Engineer: The target is the energy transducer TonB from Sphingomonadales: MSSALELYRAALWRQIDAHRPRGVTMRGTAMIRFRLSPDGALIEATVSRTSGLIQLDKIALRSVRQAAPFPQAPAGIADTQLTFEIPINFR

The starting minibinder is: SIEEEIFSLLGNEPAIKAEARKAIETGNIEKLRELVRELTEGYTPELQEEQLRKLDEIVRKYQ

The predicted pose of the binder on its target:
């Protein structure tokens, strides 16, 4: 159960990472909290920790929003477990 | 400079910098607060208030 959720989280991270825009010169890390439906639709996303640069936080939030929809959640995962918080790092 | 510190908070997008610079030049602090509030609509309320406090601290430093 927790292995399935961790593998799912890793897949979400990879999909979000693939949607980060290139050429961003600002550096930092924003934490984005987001909630998914069981079918992978994005229900909400917020900035939960700032990178220190408002524009970079917005780019991070947009990357999550543009990566939606995500894969269907694994069987046996309760809806209450479909809230994730991930770092989006710009180096 | 006040511009450098505000840009360090906001980021480097030219349109946003131009809007902020105009507000700084005209002394329109409330416009700066409005800009920060608008740009942080996707934040938790506590984090949004933190960004407004950072702006206020920068402005106070250069008064």
């Amino acid at each position: 159960m927790s292995s399935a959720l961790e593998l799912y989280r890793a897949a979400l991270w990879r999909q979000i990472d693939a949607h980060r825009p290139r050429g961003v010169t600002m550096r930092g890390t924003a934490m984005i909290r987001f909630r998914l439906s069981p079918d992978g639709a994005l229900i909400e996303a917020t900035v939960s920790r700032t990178s220190g640069l408002i524009q970079l936080d917005k780019i991070a939030l947009r990357s999550v929003r543009q990566a939606a929809p995500f894969p269907q959640a694994p069987a046996g995962i309760a809806d209450t477990q479909l809230t994730f918080e991930i770092p989006i790092n710009f180096r | 400079s006040i511009e450098e510190e505000i840009f360090s908070l906001l980021g480097n997008e030219p349109a946003i910098k131009a809007e902020a610079r105009k507000a700084i030049e005209t002394g329109n602090i409330e416009k700066l607060r409005e800009l920060v509030r608008e740009l942080t609509e996707g934040y938790t309320p506590e984090l949004q208030e933190e960004q407004l406090r950072k702006l206020d601290e920068i402005v106070r430093k250069y008064q």

Analyst: All structures and outcomes here are computed predictions about the interface, not measurements.

Engineer: Does Phe7Ala/Glu13Ala/Leu39Val/Leu47Met in the binder push affinity up or down?

Analyst: Down, by prediction. In the starting design, our template, Phe7 grazes the target's Leu53 and Glu13 rests on its Gln55. Leu39 packs against target Ile54 and Lys58, and Leu47 against target Val47, Ser48 and Arg49. The mutant has no reliable pose. Smaller side chains may cost packing, but no single change can be blamed.

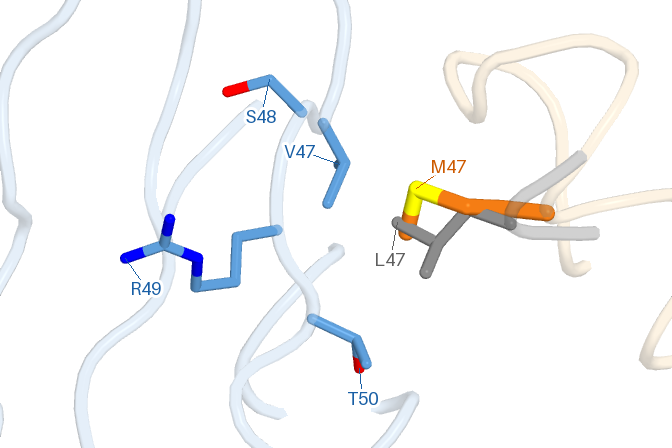
Leu47Met beside target Val47, Ser48, Arg49 and Thr50, with the old side chain gray, the new one orange and the target's residues blue. These views use one predicted model apiece and draw its polar contacts as dashes; the text counts only contacts that most of the models share.

Engineer: Suppose we introduce Tyr43Glu. What happens to binding?

Analyst: Predicted binding decreases sharply. Tyr43, in a binder loop, packs on the target's Val47 and Asp57 and hydrogen-bonds to that aspartate. Glutamate removes the ring and would bring like charges together, which may be why no clear pose emerges.

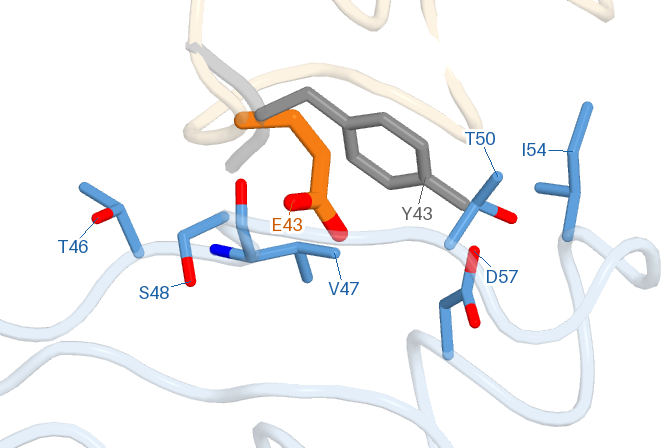
Tyr43Glu overlaid on the template's pose, near target Val47, Ile54 and Asp57.

Engineer: What's the effect of Glu13Leu?

Analyst: Neutral, as modelled. Leucine leans on the target's Gln55 just as glutamate does, so this loop position seems not to need a charge. The template keeps Glu13.

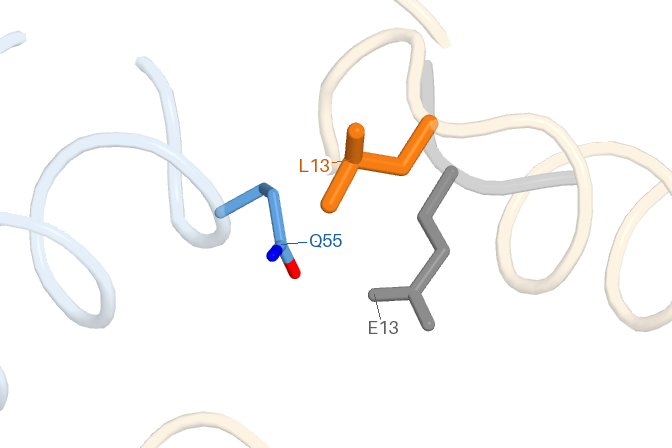
Glu13Leu beside target Gln55.

Engineer: True or false: Ser8Glu/Leu9Phe/Leu10Met/Leu47Tyr would outperform the template.

Analyst: False, it is predicted to underperform. In the binder's first helix, Ser8 brushes target Gly52 and Leu53, Leu9 packs on target Ile54, and Leu9 and Leu10 make backbone hydrogen bonds to Ile54 and Gln55 respectively. The mutant finds no dependable pose. Larger side chains there or at binder position 47 might crowd the interface.

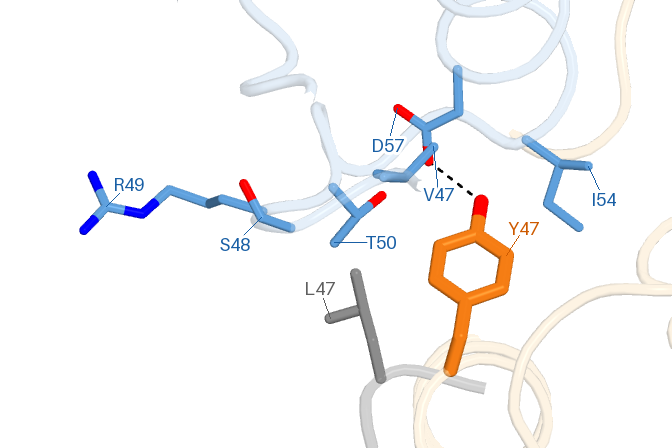
Leu47Tyr with target Val47, Ser48, Arg49 and Thr50.

Engineer: Which way does Leu47Asp move affinity?

Analyst: Down, the predictions say. From the binder's fourth helix, Leu47 lies against the target strand running from Val47 to Arg49. With aspartate the pose is uncertain. Despite the nearby arginine, a short, charged group is probably a poor substitute for hydrophobic packing.

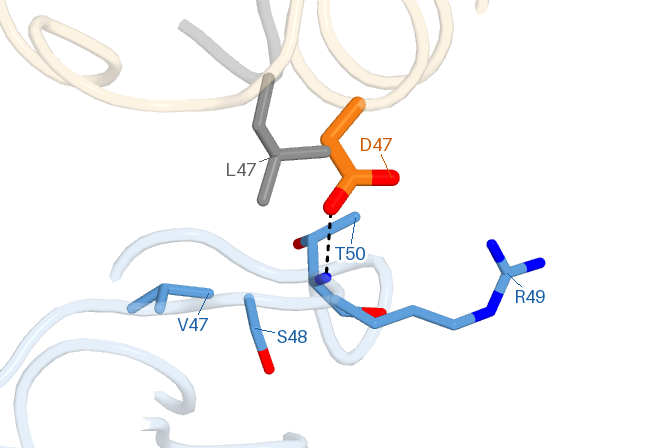
Leu47Asp with target Val47, Ser48, Arg49 and Thr50.

Engineer: And if we introduce Glu13Asp?

Analyst: Predicted binding stays put. The shorter side chain loses touch with target Gln55, and the binder's Asn12 loses its hydrogen bond to target Thr25. Apparently neither contact matters much, and the template stands.

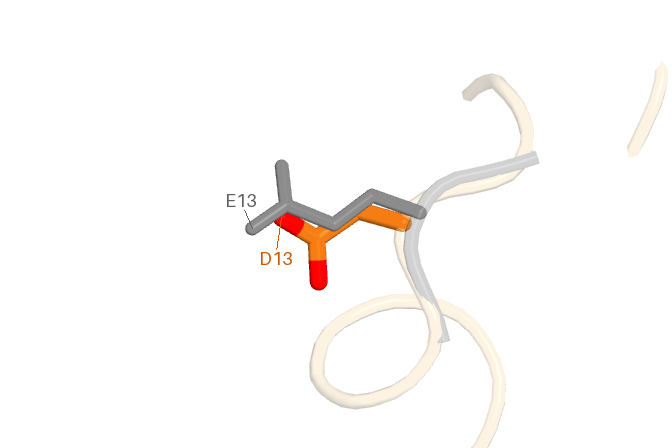
Glu13Asp with the old binder overlaid on the new pose and no target residue close enough to draw.

Engineer: What does Leu9His/Asn12Tyr/Glu13Val/Tyr43Arg do?

Analyst: Negative, and strongly so in the prediction. The changes replace binder residues touching the target's Ile54, Thr25, Met26, Gln55, Val47 and Asp57, and no trustworthy pose remains. Arginine could in principle pair with Asp57, but the accompanying changes obscure its own effect.

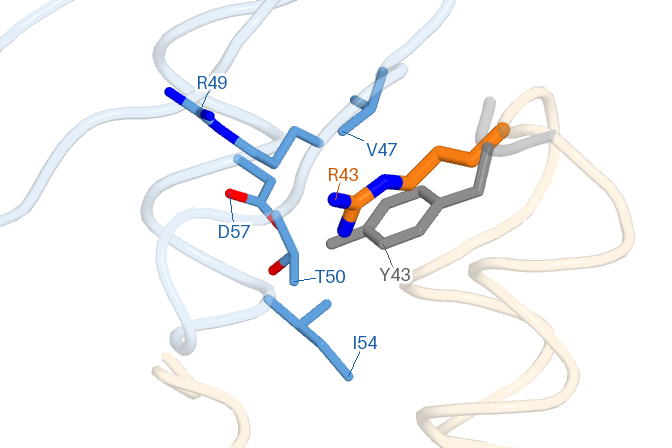
Tyr43Arg overlaid on the template's pose, near target Val47, Ile54 and Asp57.

Engineer: True or false: Tyr43Phe would beat the template.

Analyst: False, it is expected to bind less well. Phenylalanine keeps the ring but lacks the hydroxyl that bonds to the target's Asp57, and the pose becomes doubtful. The setback is smaller than with glutamate, suggesting that both ring and hydroxyl contribute.

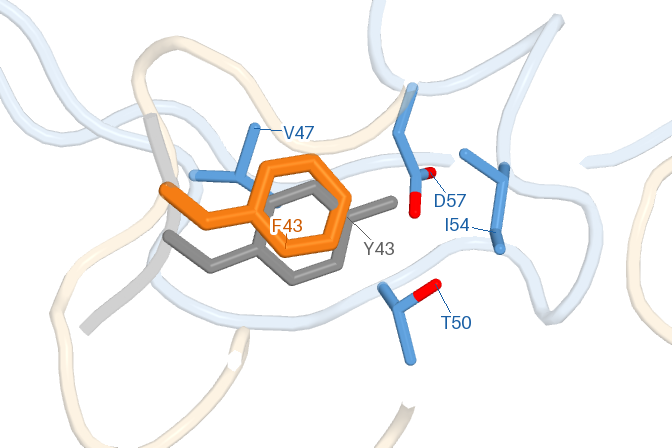
Tyr43Phe beside target Val47, Thr50, Ile54 and Asp57.

Engineer: Does Thr44Asp send affinity up or down?

Analyst: Up, as computed. Thr44, in the binder's loop, offers only a backbone hydrogen bond to the target's Val47. Aspartate keeps that and adds a salt bridge to target Arg33, a hydrogen bond to Thr46 and packing on Ser48. A short carboxylate seems well matched to this polar, positively charged strand surface. The mutant becomes the template.

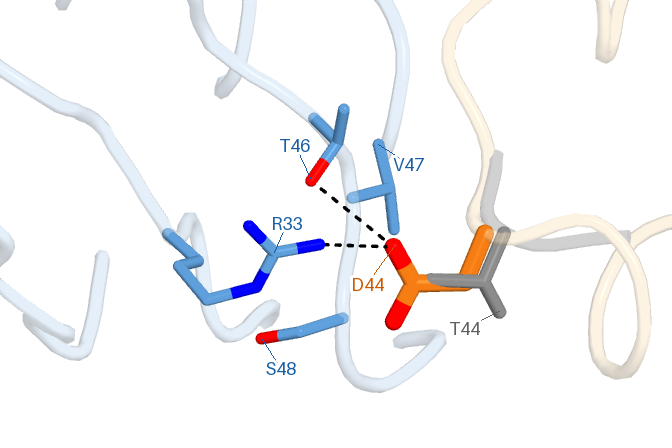
Thr44Asp with target Arg33, Thr46, Val47 and Ser48.

Engineer: What happens to binding with Glu38Val?

Analyst: It decreases in the model. Neither residue makes steady target contact from the binder's third helix. Elsewhere, binder Leu10 loses a backbone hydrogen bond to target Gln55, and Asn12 comes off target Met26. The effect looks indirect, perhaps because valine suits helices poorly.

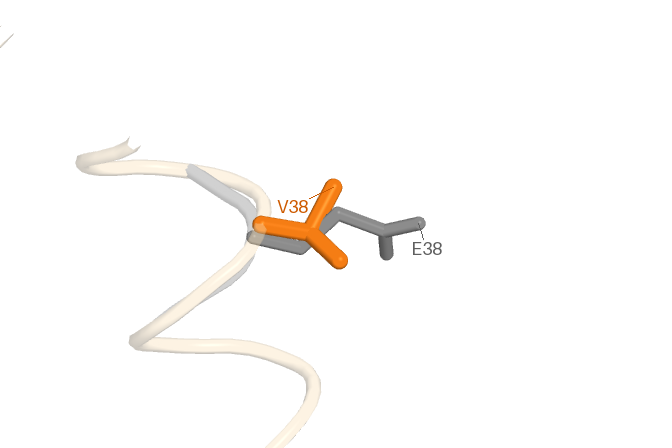
Glu38Val, with no target residue close enough to draw.

Engineer: Your verdict on Leu9Val/Asn12Gly/Glu13Ser/Val36Ile?

Analyst: Negative, with a large predicted drop. Val9 only grazes target Ile54, without leucine's packing or backbone bond. Gly12 gives up target Met26 and hardly reaches Gln55, Ser13 loses Gln55, and Ile36 lacks valine's faint contact with Ile54. Binder Leu10 also loses its bonds to Gln55, and Leu47 its packing on target Thr50. The loosening is broad and can't be assigned to one change.

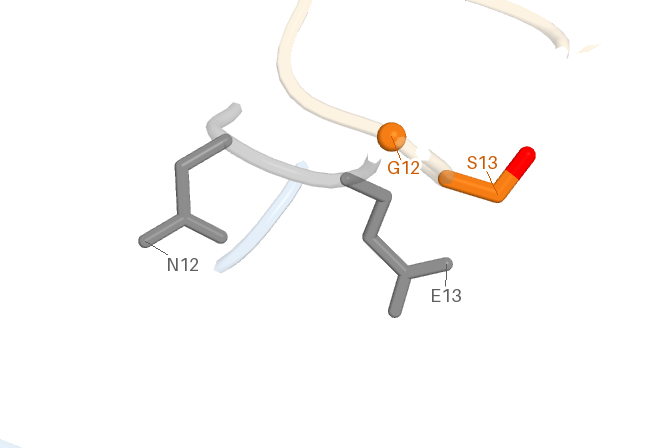
Asn12Gly/Glu13Ser with the old binder overlaid on the new pose and no target residue close enough to draw.

Engineer: True or false: Gln51Tyr would bind better than the template.

Analyst: True, by prediction. Gln51, in the binder's fourth helix, only skims the target's Thr50 and Ile54. Tyrosine hydrogen-bonds to Thr50 and packs on Ile54, plausibly because a ring with a polar tip suits that mixed surface. Binder Leu39 gains a backbone hydrogen bond to target Lys58, while Leu9 loses its hold on Ile54 and Leu10 its backbone pairing with Gln55. The trade is favorable, so Tyr51 joins the template.

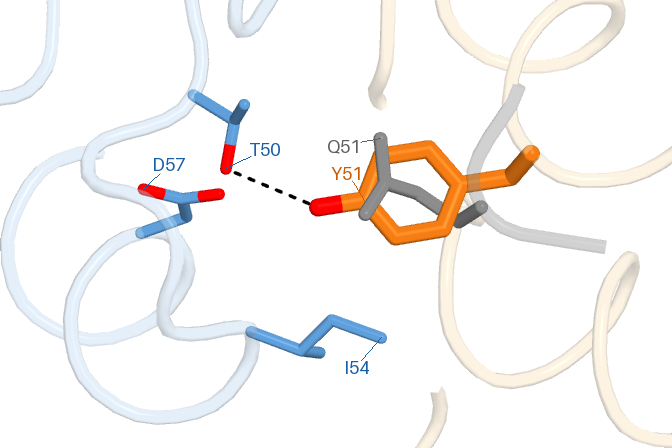
Gln51Tyr beside target Thr50, Ile54 and Asp57.

Engineer: Would Ser8Gly raise or lower affinity?

Analyst: Neither, the predictions suggest. This position in the binder's first helix now has no lasting target contact with either residue. The template keeps serine.

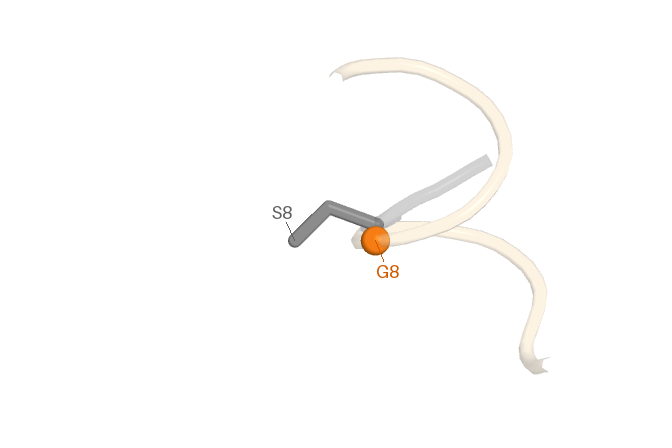
Ser8Gly, with no target residue close enough to draw.

Engineer: Suppose we introduce Glu5Asp/Glu19Ala/Gly42Asp/Leu52Phe. What happens?

Analyst: Predicted binding increases. In the binder's loop, Asp42 retains glycine's backbone hydrogen bond to target Val47, and adds packing on Leu61 and a salt bridge to Arg65 in the target's helix. The other changed positions make no steady target contact before or after. Asp42 is a plausible contributor, but it isn't tested alone, and the whole set enters the template.

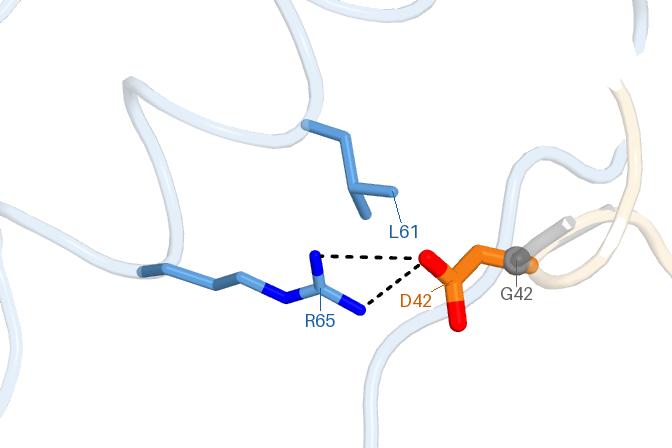
Gly42Asp beside target Leu61 and Arg65.

Engineer: What's the effect of Leu47Arg?

Analyst: Negative, heavily so as modelled. The binder's Leu47 now packs on target Val47, Arg49 and Thr50, and arginine leaves no convincing pose. Repulsion from Arg49 may contribute, but aspartate also fares badly, so lost hydrophobic packing is the likelier shared cause.

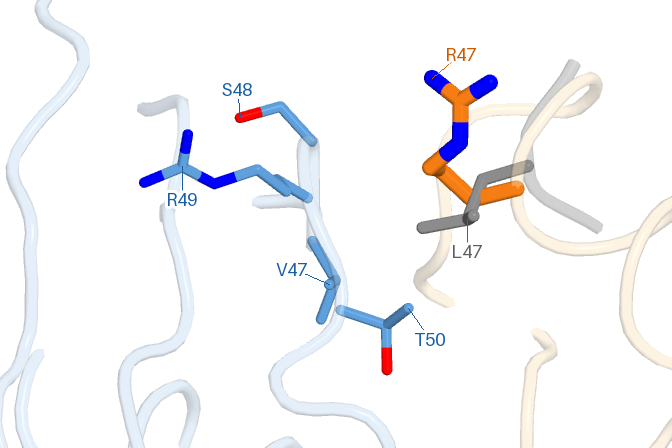
Leu47Arg with target Val47, Ser48, Arg49 and Thr50.

Engineer: True or false: Leu39Lys/Asp42Ser/Asp44Glu/Leu47Ala would outperform the template.

Analyst: False, it is predicted to fall far behind, with no settled pose. Lys39 puts a charge where leucine packs on target Ile54, near Lys58. Ser42 cannot form the salt bridge to target Arg65, Glu44 lengthens the side chain that meets target Arg33, and Ala47 offers little packing surface. Any of these could matter.

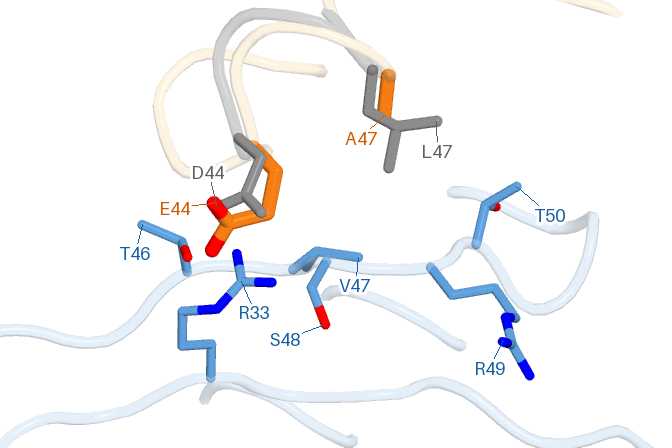
Asp44Glu/Leu47Ala overlaid on the template's pose, near target Arg33, Thr46, Val47 and Arg49.

Engineer: Does Glu13Met shift affinity up or down?

Analyst: Neither direction, going by the model. Methionine packs on target Gln55, which glutamate now only brushes, and binder Leu47 picks up target Ser48. These added contacts bring no clear benefit, so Glu13 stays.

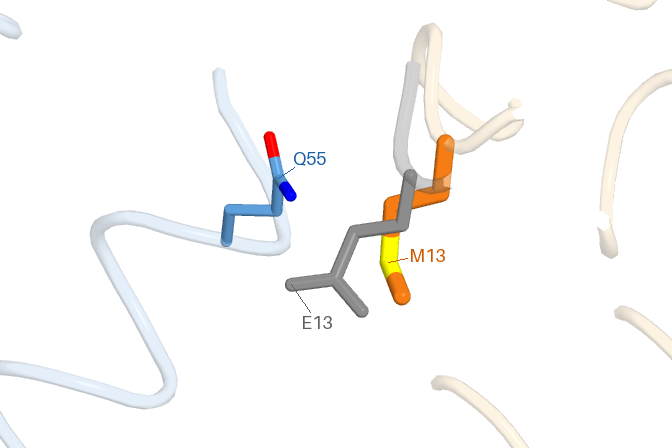
Glu13Met beside target Gln55.

Engineer: What happens to binding if we introduce Tyr43Pro?

Analyst: It decreases steeply in the prediction, and no credible pose appears. Proline lacks the aromatic ring that packs on target Val47 and Asp57 and the hydroxyl that bonds to Asp57. It may also distort the binder loop, whose neighboring residues pair with the target's backbone.

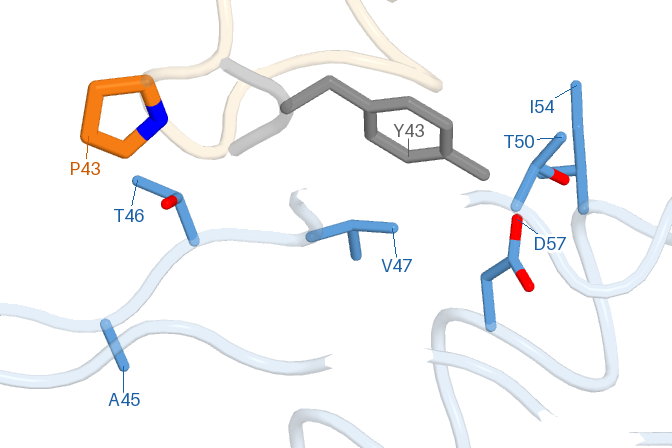
Tyr43Pro overlaid on the template's pose, near target Thr46, Val47 and Asp57.

Engineer: Which design is best overall?

Analyst: The one carrying Glu5Asp/Glu19Ala/Gly42Asp/Thr44Asp/Gln51Tyr/Leu52Phe. It is predicted to bind far better than the start, with a confidently modelled interface.

Its sequence is: SIEEDIFSLLGNEPAIKAAARKAIETGNIEKLRELVRELTEDYDPELQEEYFRKLDEIVRKYQ

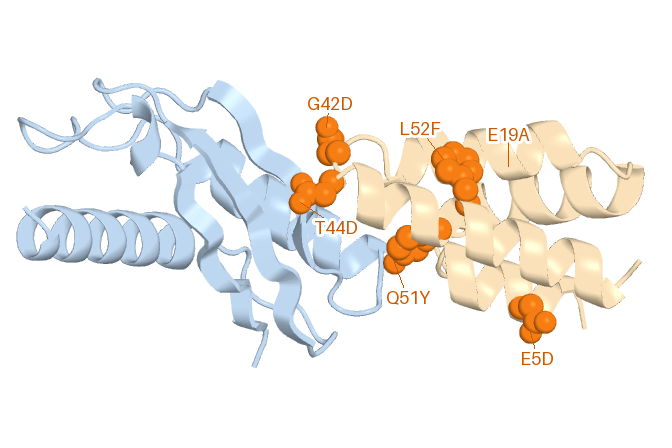
The final complex, with the target pale blue, the binder pale orange and side chains that differ from the start as orange spheres.

Engineer: So what does this target want from a binder?

Analyst: The predictions favor a loop whose backbone pairs with target Val47 through binder positions 42 and 44. Aspartates there reach the target's Arg65 and Arg33 respectively, though only Asp44 is supported by a single change. Between them, Tyr43 supplies a ring for packing and a hydroxyl for target Asp57.

Around that loop, they favor binder Leu47 against the target's strand, Leu39 against its Ile54, and Tyr51 spanning its Thr50 and Ile54. Binder position 13 tolerates varied side chains, and position 8 accepts glycine. They argue against replacing Tyr43, even with phenylalanine, against either charge at binder position 47, and against valine at binder position 38, although it makes no steady contact with the target.